# Substitutions in an antibody Fv against a Helicobacter DUF3240 protein

The starting design is an antibody Fv that sits against a largely helical, acidic face of a DUF3240 domain-containing protein from Helicobacter. All structures and binding effects described here are predicted by computation, and none is measured.

Target sequence: MCVFEIYADIRLKDAIVDMLLERRLNDFFYFVCDKYASRTLLQTSREQVSGRKEYGVFRLFVDYDSADELSRAIYEEYEREGVRCYMLEGVKEVP

Starting design: VH: QVQLQQWGAGLLKPSETLSLTCAVYGGWFDFLIWSWIRQPPGKGLEWIGEINQEGDTNYNPSLKSRVTMSVDTSKNQFSLKVSSVTAADTAVYFCARVFKKRRGMDVWGKGTTVTVSS VL: QSVLTQPPSASGTPGQRVSISCSGSSSNIGGNYVWWYQQLPGTAPKLLIFLNNLQPSGVPDRFSGSKSGTSASLAISGLRSEDEADYYCAAGDSSLNRAVFGTGTKVTVL

The two are predicted to dock like this:
């Protein structure tokens, strides 16, 4: 079992929900957060101290094959939109 | 939650151009598909066409020669024009949100009644 | 134009179960998800069922959907007077590259 996370601009929420539901991945969490752009922060010496952007995170608990397939689908469709995916393997649900 | 508000002139004479606008509230316009559907009195639903935020369109072939859709992404709006109307264009017109992958319409506008006088 | 075929009408008495069929092809229902809409008199269509058999928030579980092959069905159990409406199925169509609608079914509560 993996924790699979998708980080995306908040404007992509409904489009990514559509992709997840189309793939029958209908059990996930979504939470809103602020992303502080690391490149903007590296350019903070150039006066961009409030360079945060409204983001959302999808968190899924899936098998590795599902996570791998989803990461490829997201890369193919949303790589240009700055979407990032992360996976943590070896996760188990505790009773 | 996401709401669609639509408006436009409801009474037309033959040969005039139908013009309707739909605005998106409580949600995001980008990366989704936006559609117009019509329903003649006492009849079923007829798909007119769809448009995305880049202005890419897909139209019902039976209407394509008279239909133009457009978007204004700065206002989260999309519009329908139907030229050379006749009594056959009398219908309730709905805007709707469409998901690209699932191809379903989950949010509908309330409808605009358009009557083309004889 | 309507591509999916539904019976033009269905009726029942309060408390009965009513089923509405929706017939399509391999290019639509056979390979794509089925959606159902309820249209109360004088109103816009409202989403009733999505992904073949799921209810959105606020839709009672007495509305249920199913799909088999190139056909789908909507069932209304415990029929109530407020269920009197037109019901439409819809699906994506891979050959037309768009959503397609059913012919519509008027449900009458006797």
């Amino acid at each position: 079992m993996c924790v699979f996370e998708i980080y995306a601009d908040i404007r992509l929420k409904d489009a990514i929900v559509d992709m997840l539901l189309e793939r029958r991945l209908n059990d996930f969490f979504y939470f809103v957060c602020d992303k502080y752009a690391s490149r903007t922060l590296l350019q903070t010496s150039r006066e961009q101290v409030s360079g945060r952007k409204e983001y959302g995170v999808f968190r899924l608990f899936v098998d590795y094959d599902s996570a791998d397939e989803l990461s490829r689908a997201i890369y193919e469709e949303y790589e240009r939109e700055g979407v990032r995916c992360y996976m943590l393997e070896g996760v188990k649900e505790v009773p | 939650q996401v709401q669609l508000q639509q408006w436009g002139a409801g009474l037309l004479k033959p040969s005039e151009t139908l013009s309707l606008t739909c605005a998106v509230y409580g949600g995001w316009f980008d990366f989704l598909i936006w559609s117009w559907i019509r329903q003649p009195p006492g009849k079923g639903l007829e798909w007119i066409g769809e448009i995305n935020q880049e202005g890419d369109t897909n139209y019902n072939p039976s209407l394509k020669s008279r239909v133009t859709m457009s978007v204004d992404t700065s206002k989260n709006q999309f519009s329908l024009k139907v030229s050379s109307v006749t009594a056959a264009d009398t219908a309730v017109y709905f805007c709707a949100r469409v998901f690209k992958k699932r191809r379903g319409m989950d949010v509908w506008g309330k409808g605009t009644t358009v009557t083309v006088s004889s | 134009q309507s591509v999916l075929t539904q019976p033009p009408s269905a009726s029942g008495t309060p408390g009965q179960r009513v089923s509405i069929s929706c017939s399509g092809s391999s290019s639509n229902i056979g390979g794509n998800y089925v959606w159902w809409y309820q249209q109360l008199p004088g109103t816009a269509p409202k989403l009733l069922i999505f992904l073949n058999n799921l209810q959105p928030s606020g839709v009672p579980d007495r509305f249920s959907g199913s799909k088999s092959g190139t056909s789908a069905s909507l069932a209304i159990s415990g029929l109530r007077s407020e269920d009197e409406a037109d019901y439409y199925c819809a699906a994506g169509d891979s050959s037309l590259n768009r959503a397609v609608f059913g012919t519509g079914t008027k449900v009458t509560v006797l």

Numbering is sequential along each chain, with no antibody scheme. In CDR-H1, heavy-chain W28 lies against target I10 and R11, and heavy-chain D30 forms a salt bridge with that arginine. Heavy-chain F31 meets target L12 and E81, while heavy-chain L32 covers target D14 and A15.

In CDR-H3, heavy-chain R97, K101 and R102 pair with target D14, E77 and D18, respectively. Target D18 also touches heavy-chain F99 and hydrogen-bonds to the backbone of heavy-chain residues 100 to 102. Light-chain Y33 and L51 reach target L21, E22 and R24.

Each trial is compared with the parent sequence, the best design up to that point.

## Trial 1: heavy-chain F31->L and F99->Y, light-chain F50->A

Heavy-chain F31->L and F99->Y with light-chain F50->A rank far worse. Leucine offers target L12 and E81 less surface, tyrosine adds a hydroxyl near target D14 and D18, and alanine removes a ring that grazes target L21. The variant has no reliable pose, so any of these could be responsible.

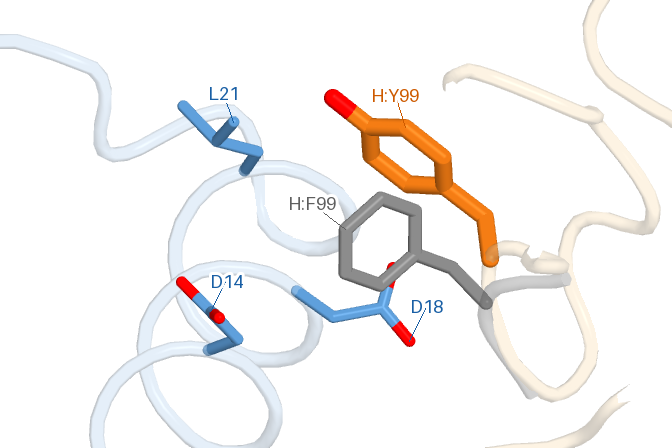
Heavy-chain F99->Y is overlaid on the parent pose, with the old side chain gray, the new one orange and target D14, D18 and L21 blue. The close-ups each come from a single predicted structure, whose polar contacts are dashed; the text follows the consensus of the predictions, so the two can differ.

## Trial 2: heavy-chain F31->I and R97->S

Pairing heavy-chain F31->I with R97->S is predicted to diminish binding greatly. Serine cannot reproduce the salt bridge to target D14, and branched isoleucine may fit target L12 less well than a flat ring. Both explanations are inferences, since the new contacts are uncertain.

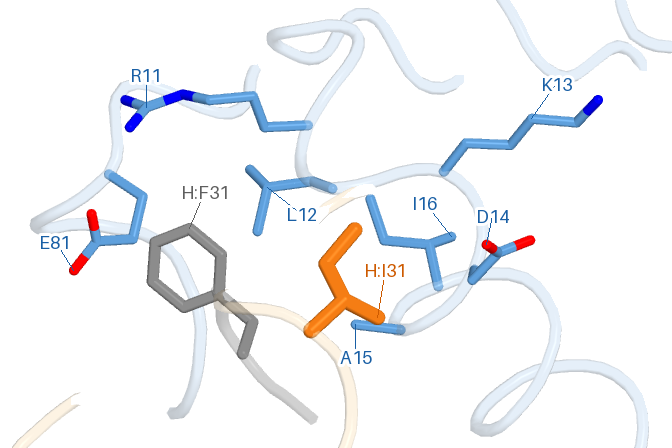
Heavy-chain F31->I is overlaid on the parent pose near target R11, L12 and E81.

## Trial 3: heavy-chain K100->L and R102->H

With heavy-chain K100->L and R102->H, the design ranks far worse and cannot be placed with confidence. Position 100 holds target D18 through its backbone, which leucine retains. The arginine's salt bridge to D18 looks more vulnerable, because histidine is shorter and mostly neutral.

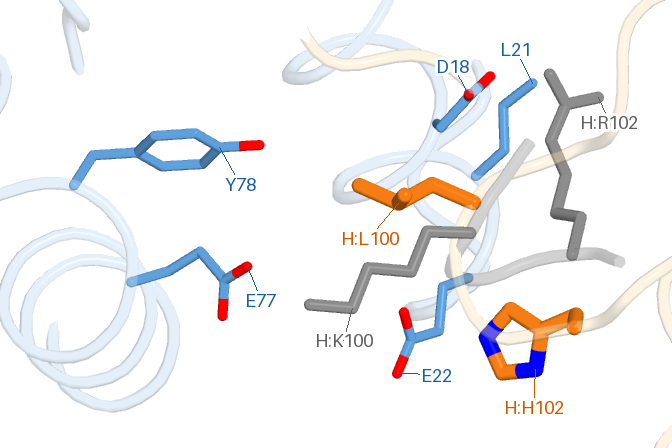
Heavy-chain R102->H and K100->L appear with target D18, L21, E22 and E77.

## Trial 4: heavy-chain D30->S and K100->G

Heavy-chain D30->S and K100->G together rank worse. Serine gives up the charge that pairs with target R11, while glycine makes the backbone beside target D18 more flexible. No dependable pose emerges, and the two effects cannot be separated.

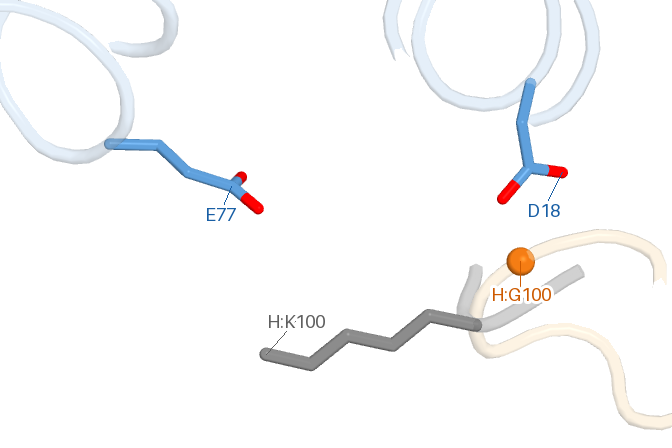
Heavy-chain K100->G is overlaid on the parent pose near target D18 and E77.

## Trial 5: heavy-chain K100->G, light-chain N53->D

Heavy-chain K100->G with light-chain N53->D is predicted to boost binding, and this variant becomes the parent sequence. The asparagine has no steady target contact, whereas aspartate forms a salt bridge with R24 in a target loop. Glycine keeps the backbone hydrogen bond to target D18, a contact that needs no side chain.

The pose also shifts. Heavy-chain W28 trades its hydrogen bond to target I10 for contacts with K13 and D14. Heavy-chain R97 loses its bridge to target D14, heavy-chain K101 loses its backbone bond to target D18, and heavy-chain R102 now pairs with target E22. The new bridge to R24 is a plausible source of the gain, though neither substitution is tested alone.

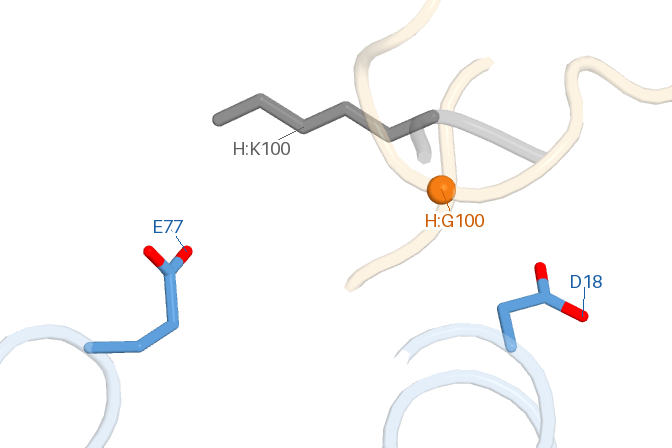
Heavy-chain K100->G appears with target D18 and E77.

## Trial 6: heavy-chain F99->Y and G100->M, light-chain D53->N

Combining heavy-chain F99->Y and G100->M with light-chain D53->N sharply diminishes predicted binding and leaves the pose unresolved. The reversion removes the charge facing target R24. Methionine may also restrict the loop, and tyrosine adds polarity to a ring resting on target D18, L21 and E22.

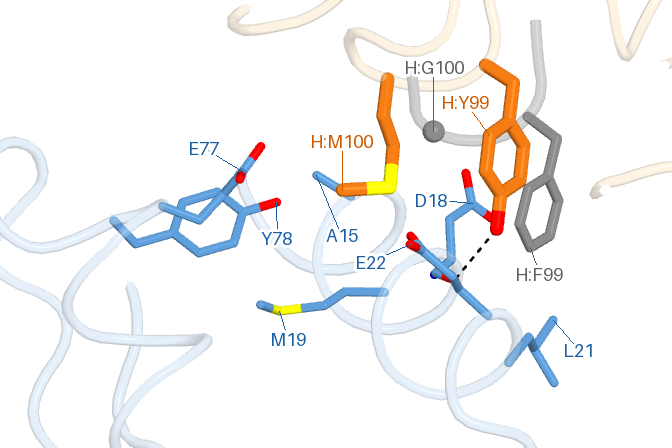
Heavy-chain F99->Y and G100->M appear with target D18, L21, E22 and E77.

## Trial 7: heavy-chain D30->S and L32->S

The heavy-chain substitutions D30->S and L32->S rank far worse. No trustworthy pose results, but two small serines probably sacrifice both the salt bridge to target R11 and the cover over target D14 and A15.

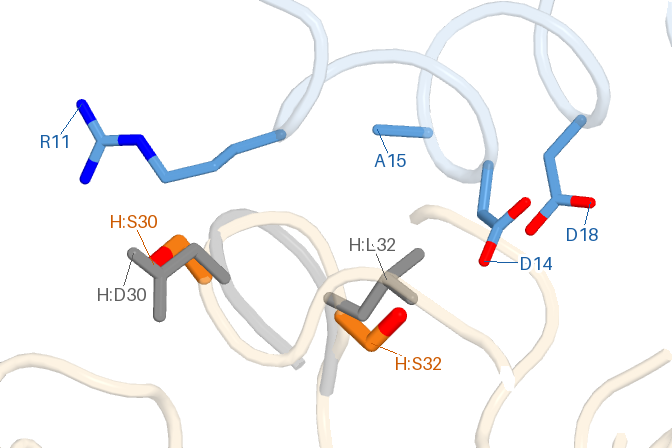
Heavy-chain L32->S and D30->S are overlaid on the parent pose near target R11, D14 and A15.

## Trial 8: heavy-chain D30->E and F99->W

Heavy-chain D30->E plus F99->W is predicted to diminish binding severely. Both preserve chemical class while adding size, so the pairing with target R11 or the fit against target D18, L21 and E22 may depend on precise geometry. The structure is too uncertain to say which.

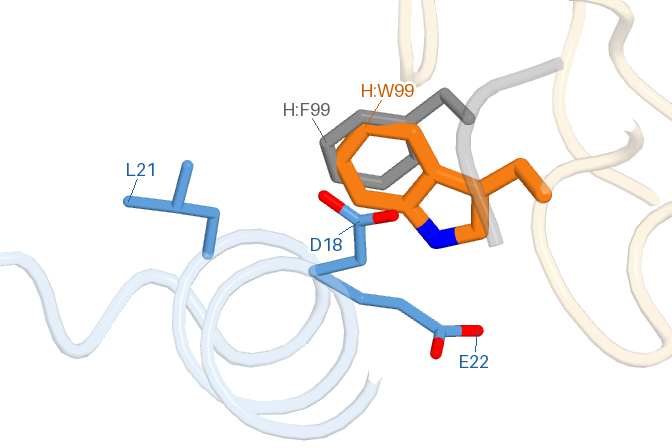
Heavy-chain F99->W appears with target D18, L21 and E22.

## Trial 9: heavy-chain F31->M and K101->N

The variant carrying heavy-chain F31->M and K101->N ranks far worse, with no reliable placement. Flexible methionine replaces a rigid ring against target R11, L12 and E81. Asparagine lacks the length and charge with which lysine reaches target E77. Either loss could matter.

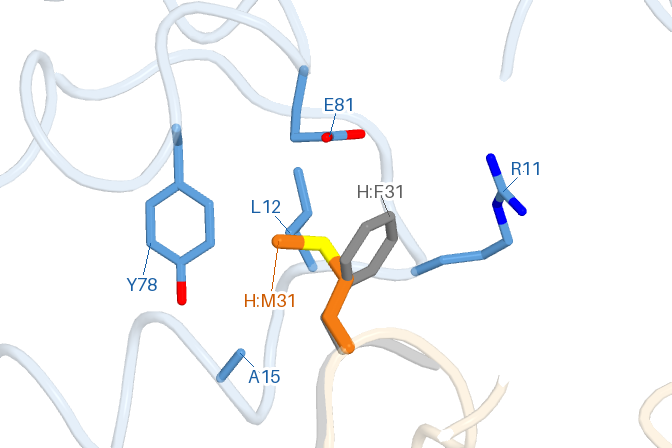
Heavy-chain F31->M is overlaid on the parent pose near target R11, L12 and E81.

## Trial 10: heavy-chain W28->K and R102->Y

Heavy-chain W28->K and R102->Y greatly diminish predicted binding. Lysine puts a positive charge where tryptophan touches target R11 and K13, inviting repulsion, and tyrosine cannot form the salt bridge to target E22. Without a credible pose, this remains chemical reasoning.

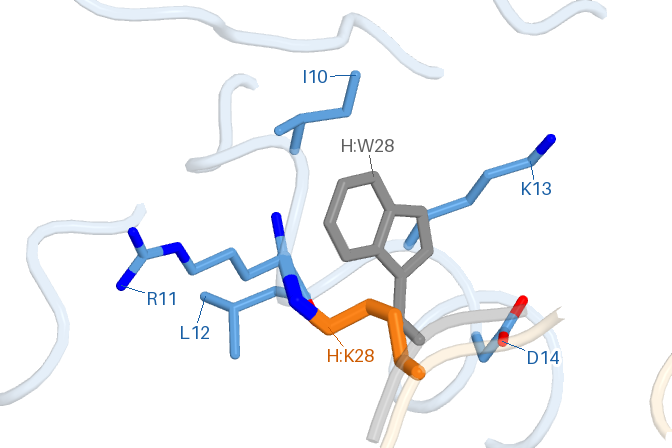
Heavy-chain W28->K appears with target I10, R11, K13 and D14.

## Trial 11: heavy-chain K101->R, light-chain Y33->G

Together, heavy-chain K101->R and light-chain Y33->G rank far worse, and their contacts cannot be established. Glycine removes the ring lying against target E22. Arginine keeps the charge suited to target E77, but its broader tip may carry a cost of its own.

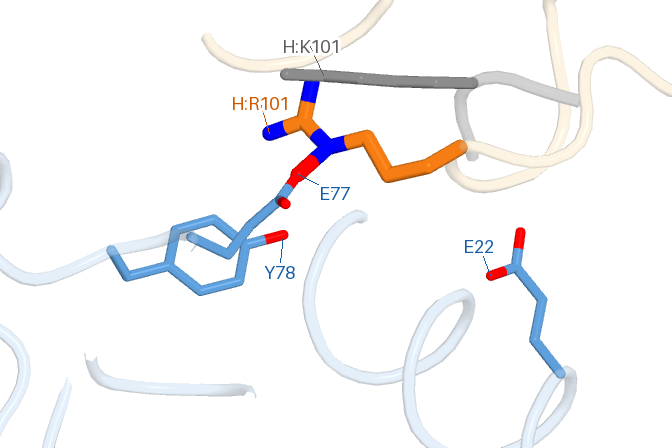
Heavy-chain K101->R appears with target E22, E77 and Y78.

## Trial 12: heavy-chain L32->R, light-chain Y33->F

Heavy-chain L32->R and light-chain Y33->F rank better, and both enter the parent sequence. Where leucine simply rests on target D14 and A15, arginine lies along D14, hydrogen-bonds to its backbone and forms a salt bridge with D18. Phenylalanine only brushes target E22, so the arginine's match to the acidic helix seems the likelier contributor.

Elsewhere, heavy-chain R97 regains its bridge to target D14, and light-chain L51 meets target L21. Heavy-chain W28 recovers its hydrogen bond to target I10 while losing packing against K13 and D14.

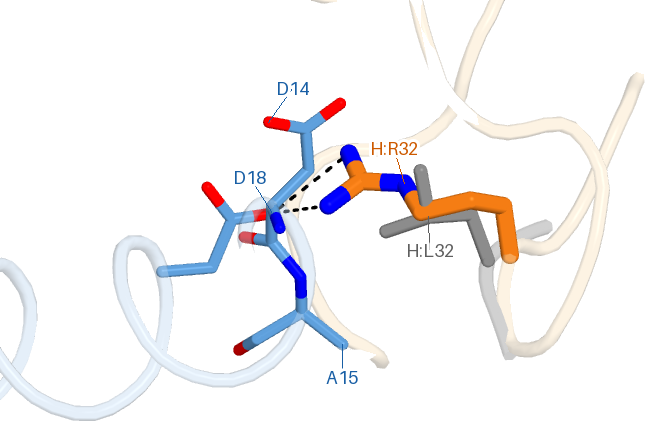
Heavy-chain L32->R appears with target D14, A15 and D18.

## Trial 13: heavy-chain W28->S and D30->S

Introducing heavy-chain W28->S and D30->S is predicted to diminish binding. Both serines touch target R11, and the one at position 28 hydrogen-bonds to its backbone. That apparently fails to compensate for losing the R11 salt bridge and the tryptophan's contacts with target I10 and D14.

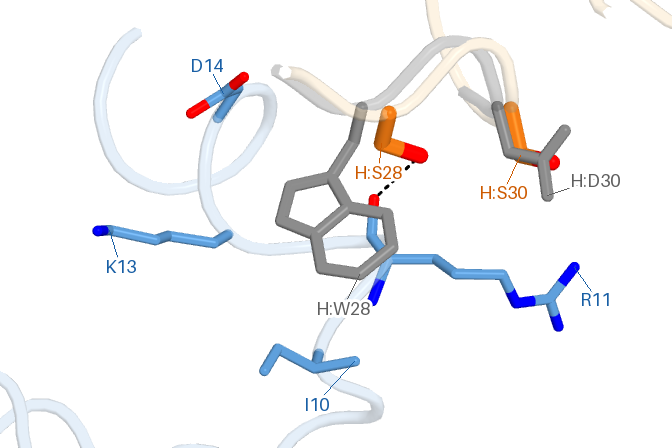
Heavy-chain W28->S and D30->S appear with target I10, R11, K13 and D14.

## Trial 14: heavy-chain R102->Y, light-chain N52->M

Heavy-chain R102->Y with light-chain N52->M ranks far worse and yields no convincing pose. The asparagine has only a glancing contact with target R24, so suspicion falls on removing the arginine's bridge to target E22, as in trial 10.

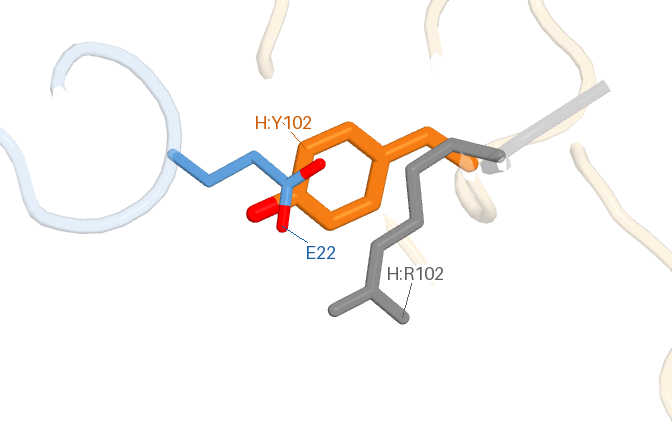
Heavy-chain R102->Y is overlaid on the parent pose near target E22.

## Trial 15: heavy-chain R32->H and K101->R

With heavy-chain R32->H and K101->R, predicted binding diminishes steeply. Histidine still touches target D14 but loses the hydrogen bond there and the salt bridge to D18. The new arginine preserves the bridge to target E77. Heavy-chain F99 leaves target L21, while light-chain F33 settles against target E22. The lost contacts may contribute, but they do not show which substitution makes the drop so large.

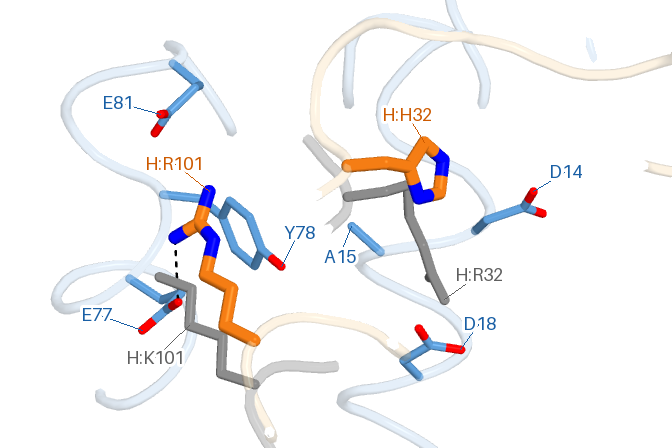
Heavy-chain R32->H and K101->R appear with target D14, D18 and E77.

## Trial 16: heavy-chain W28->S and R102->H

The heavy-chain pair W28->S and R102->H ranks worse. Serine makes hydrogen bonds with target R11 and D14 but no longer reaches I10. Histidine replaces the salt bridge to target E22 with a hydrogen bond, and heavy-chain F99 loses touch with that glutamate. Reduced packing and weaker charge attraction are plausible causes.

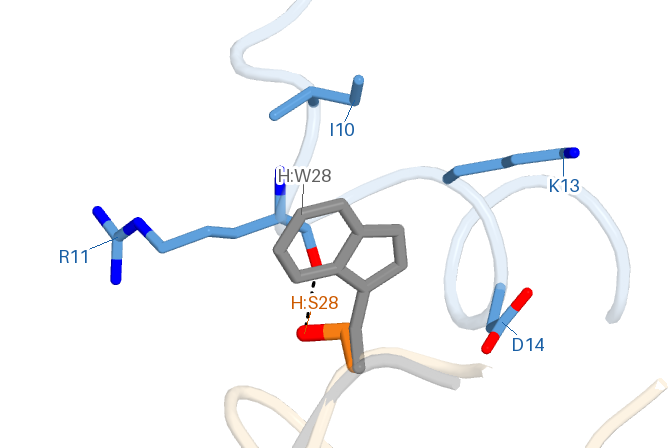
Heavy-chain W28->S appears with target I10, R11, K13 and D14.

## Trial 17: heavy-chain R32->H and D106->S, light-chain F33->Y

Heavy-chain R32->H and D106->S with light-chain F33->Y are predicted to boost binding, and all three pass into the parent sequence. Serine makes no steady contact, but it removes a negative charge close to target D18, probably easing repulsion. Tyrosine restores packing against target E22. Histidine covers target D14 and A15, giving up the arginine's hydrogen bond and salt bridge.

Heavy-chain R97 adds packing against target D14, while heavy-chain W28 loses its hydrogen bond to target I10 and heavy-chain F99 leaves target E22. Because R32->H also occurs in trial 15, the accompanying substitutions appear to decide the outcome.

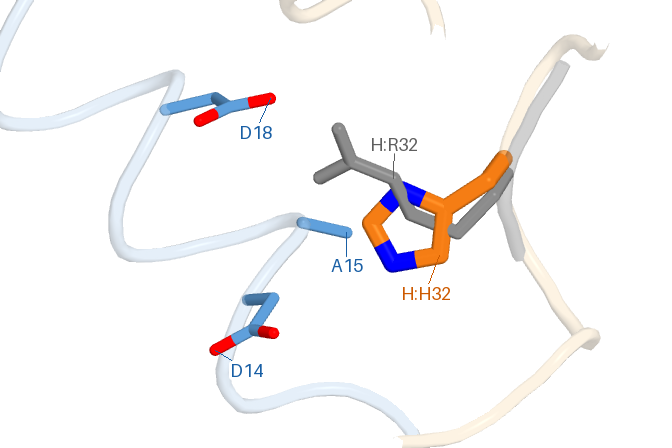
Heavy-chain R32->H appears with target D14, A15 and D18.

## Trial 18: heavy-chain W28->S and H32->R, light-chain L51->Q

Heavy-chain W28->S and H32->R plus light-chain L51->Q rank far worse, leaving the placement uncertain. Arginine is accommodated at this position in trial 12. The likelier costs are therefore losing tryptophan against target I10 and R11, and putting polar glutamine where leucine meets target L21 and E22.

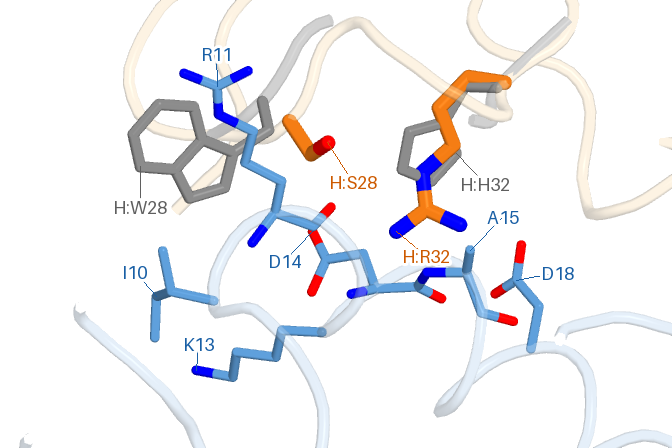
Heavy-chain H32->R and W28->S are overlaid on the parent pose near target I10, R11, D14 and D18.

## The resulting design

The best design is the variant from trial 17. It differs from the start by heavy-chain L32->H, K100->G and D106->S and light-chain N53->D. It ranks far better than the starting design, and its interface is predicted with moderate confidence.

Final design: VH: QVQLQQWGAGLLKPSETLSLTCAVYGGWFDFHIWSWIRQPPGKGLEWIGEINQEGDTNYNPSLKSRVTMSVDTSKNQFSLKVSSVTAADTAVYFCARVFGKRRGMSVWGKGTTVTVSS VL: QSVLTQPPSASGTPGQRVSISCSGSSSNIGGNYVWWYQQLPGTAPKLLIFLNDLQPSGVPDRFSGSKSGTSASLAISGLRSEDEADYYCAAGDSSLNRAVFGTGTKVTVL

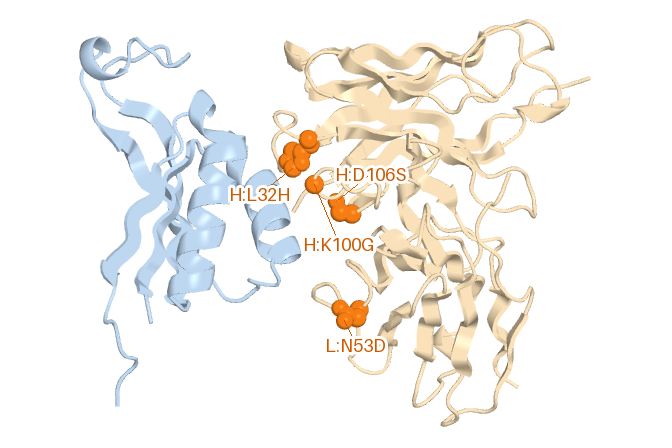
The final complex shows the target in pale blue and the binder in pale orange, with side chains that differ from the start as orange spheres.

## What this target wants from a binder

The predictions favor matched charges: heavy-chain R97, K101 and R102 opposite target D14, E77 and E22, and acidic heavy-chain D30 and light-chain D53 opposite target R11 and R24. Near target D18, they favor a backbone hydrogen bond from heavy-chain position 100, where glycine suffices, and a neutral residue at heavy-chain 106.

They also favor aromatic and hydrophobic cover. Heavy-chain W28 and F31 lie over target I10 to L12, heavy-chain F99 and light-chain F50 and L51 surround target L21, and light-chain Y33 meets target E22. Heavy-chain position 32 accepts histidine or arginine against target D14, depending on the other substitutions.

Variants that shrink these rings or neutralize those paired charges rank worse, as do several containing seemingly conservative changes, including heavy-chain D30->E, F99->Y and K101->R. These are the changes to avoid, bearing in mind that every trial combines substitutions and each single-position preference is an inference.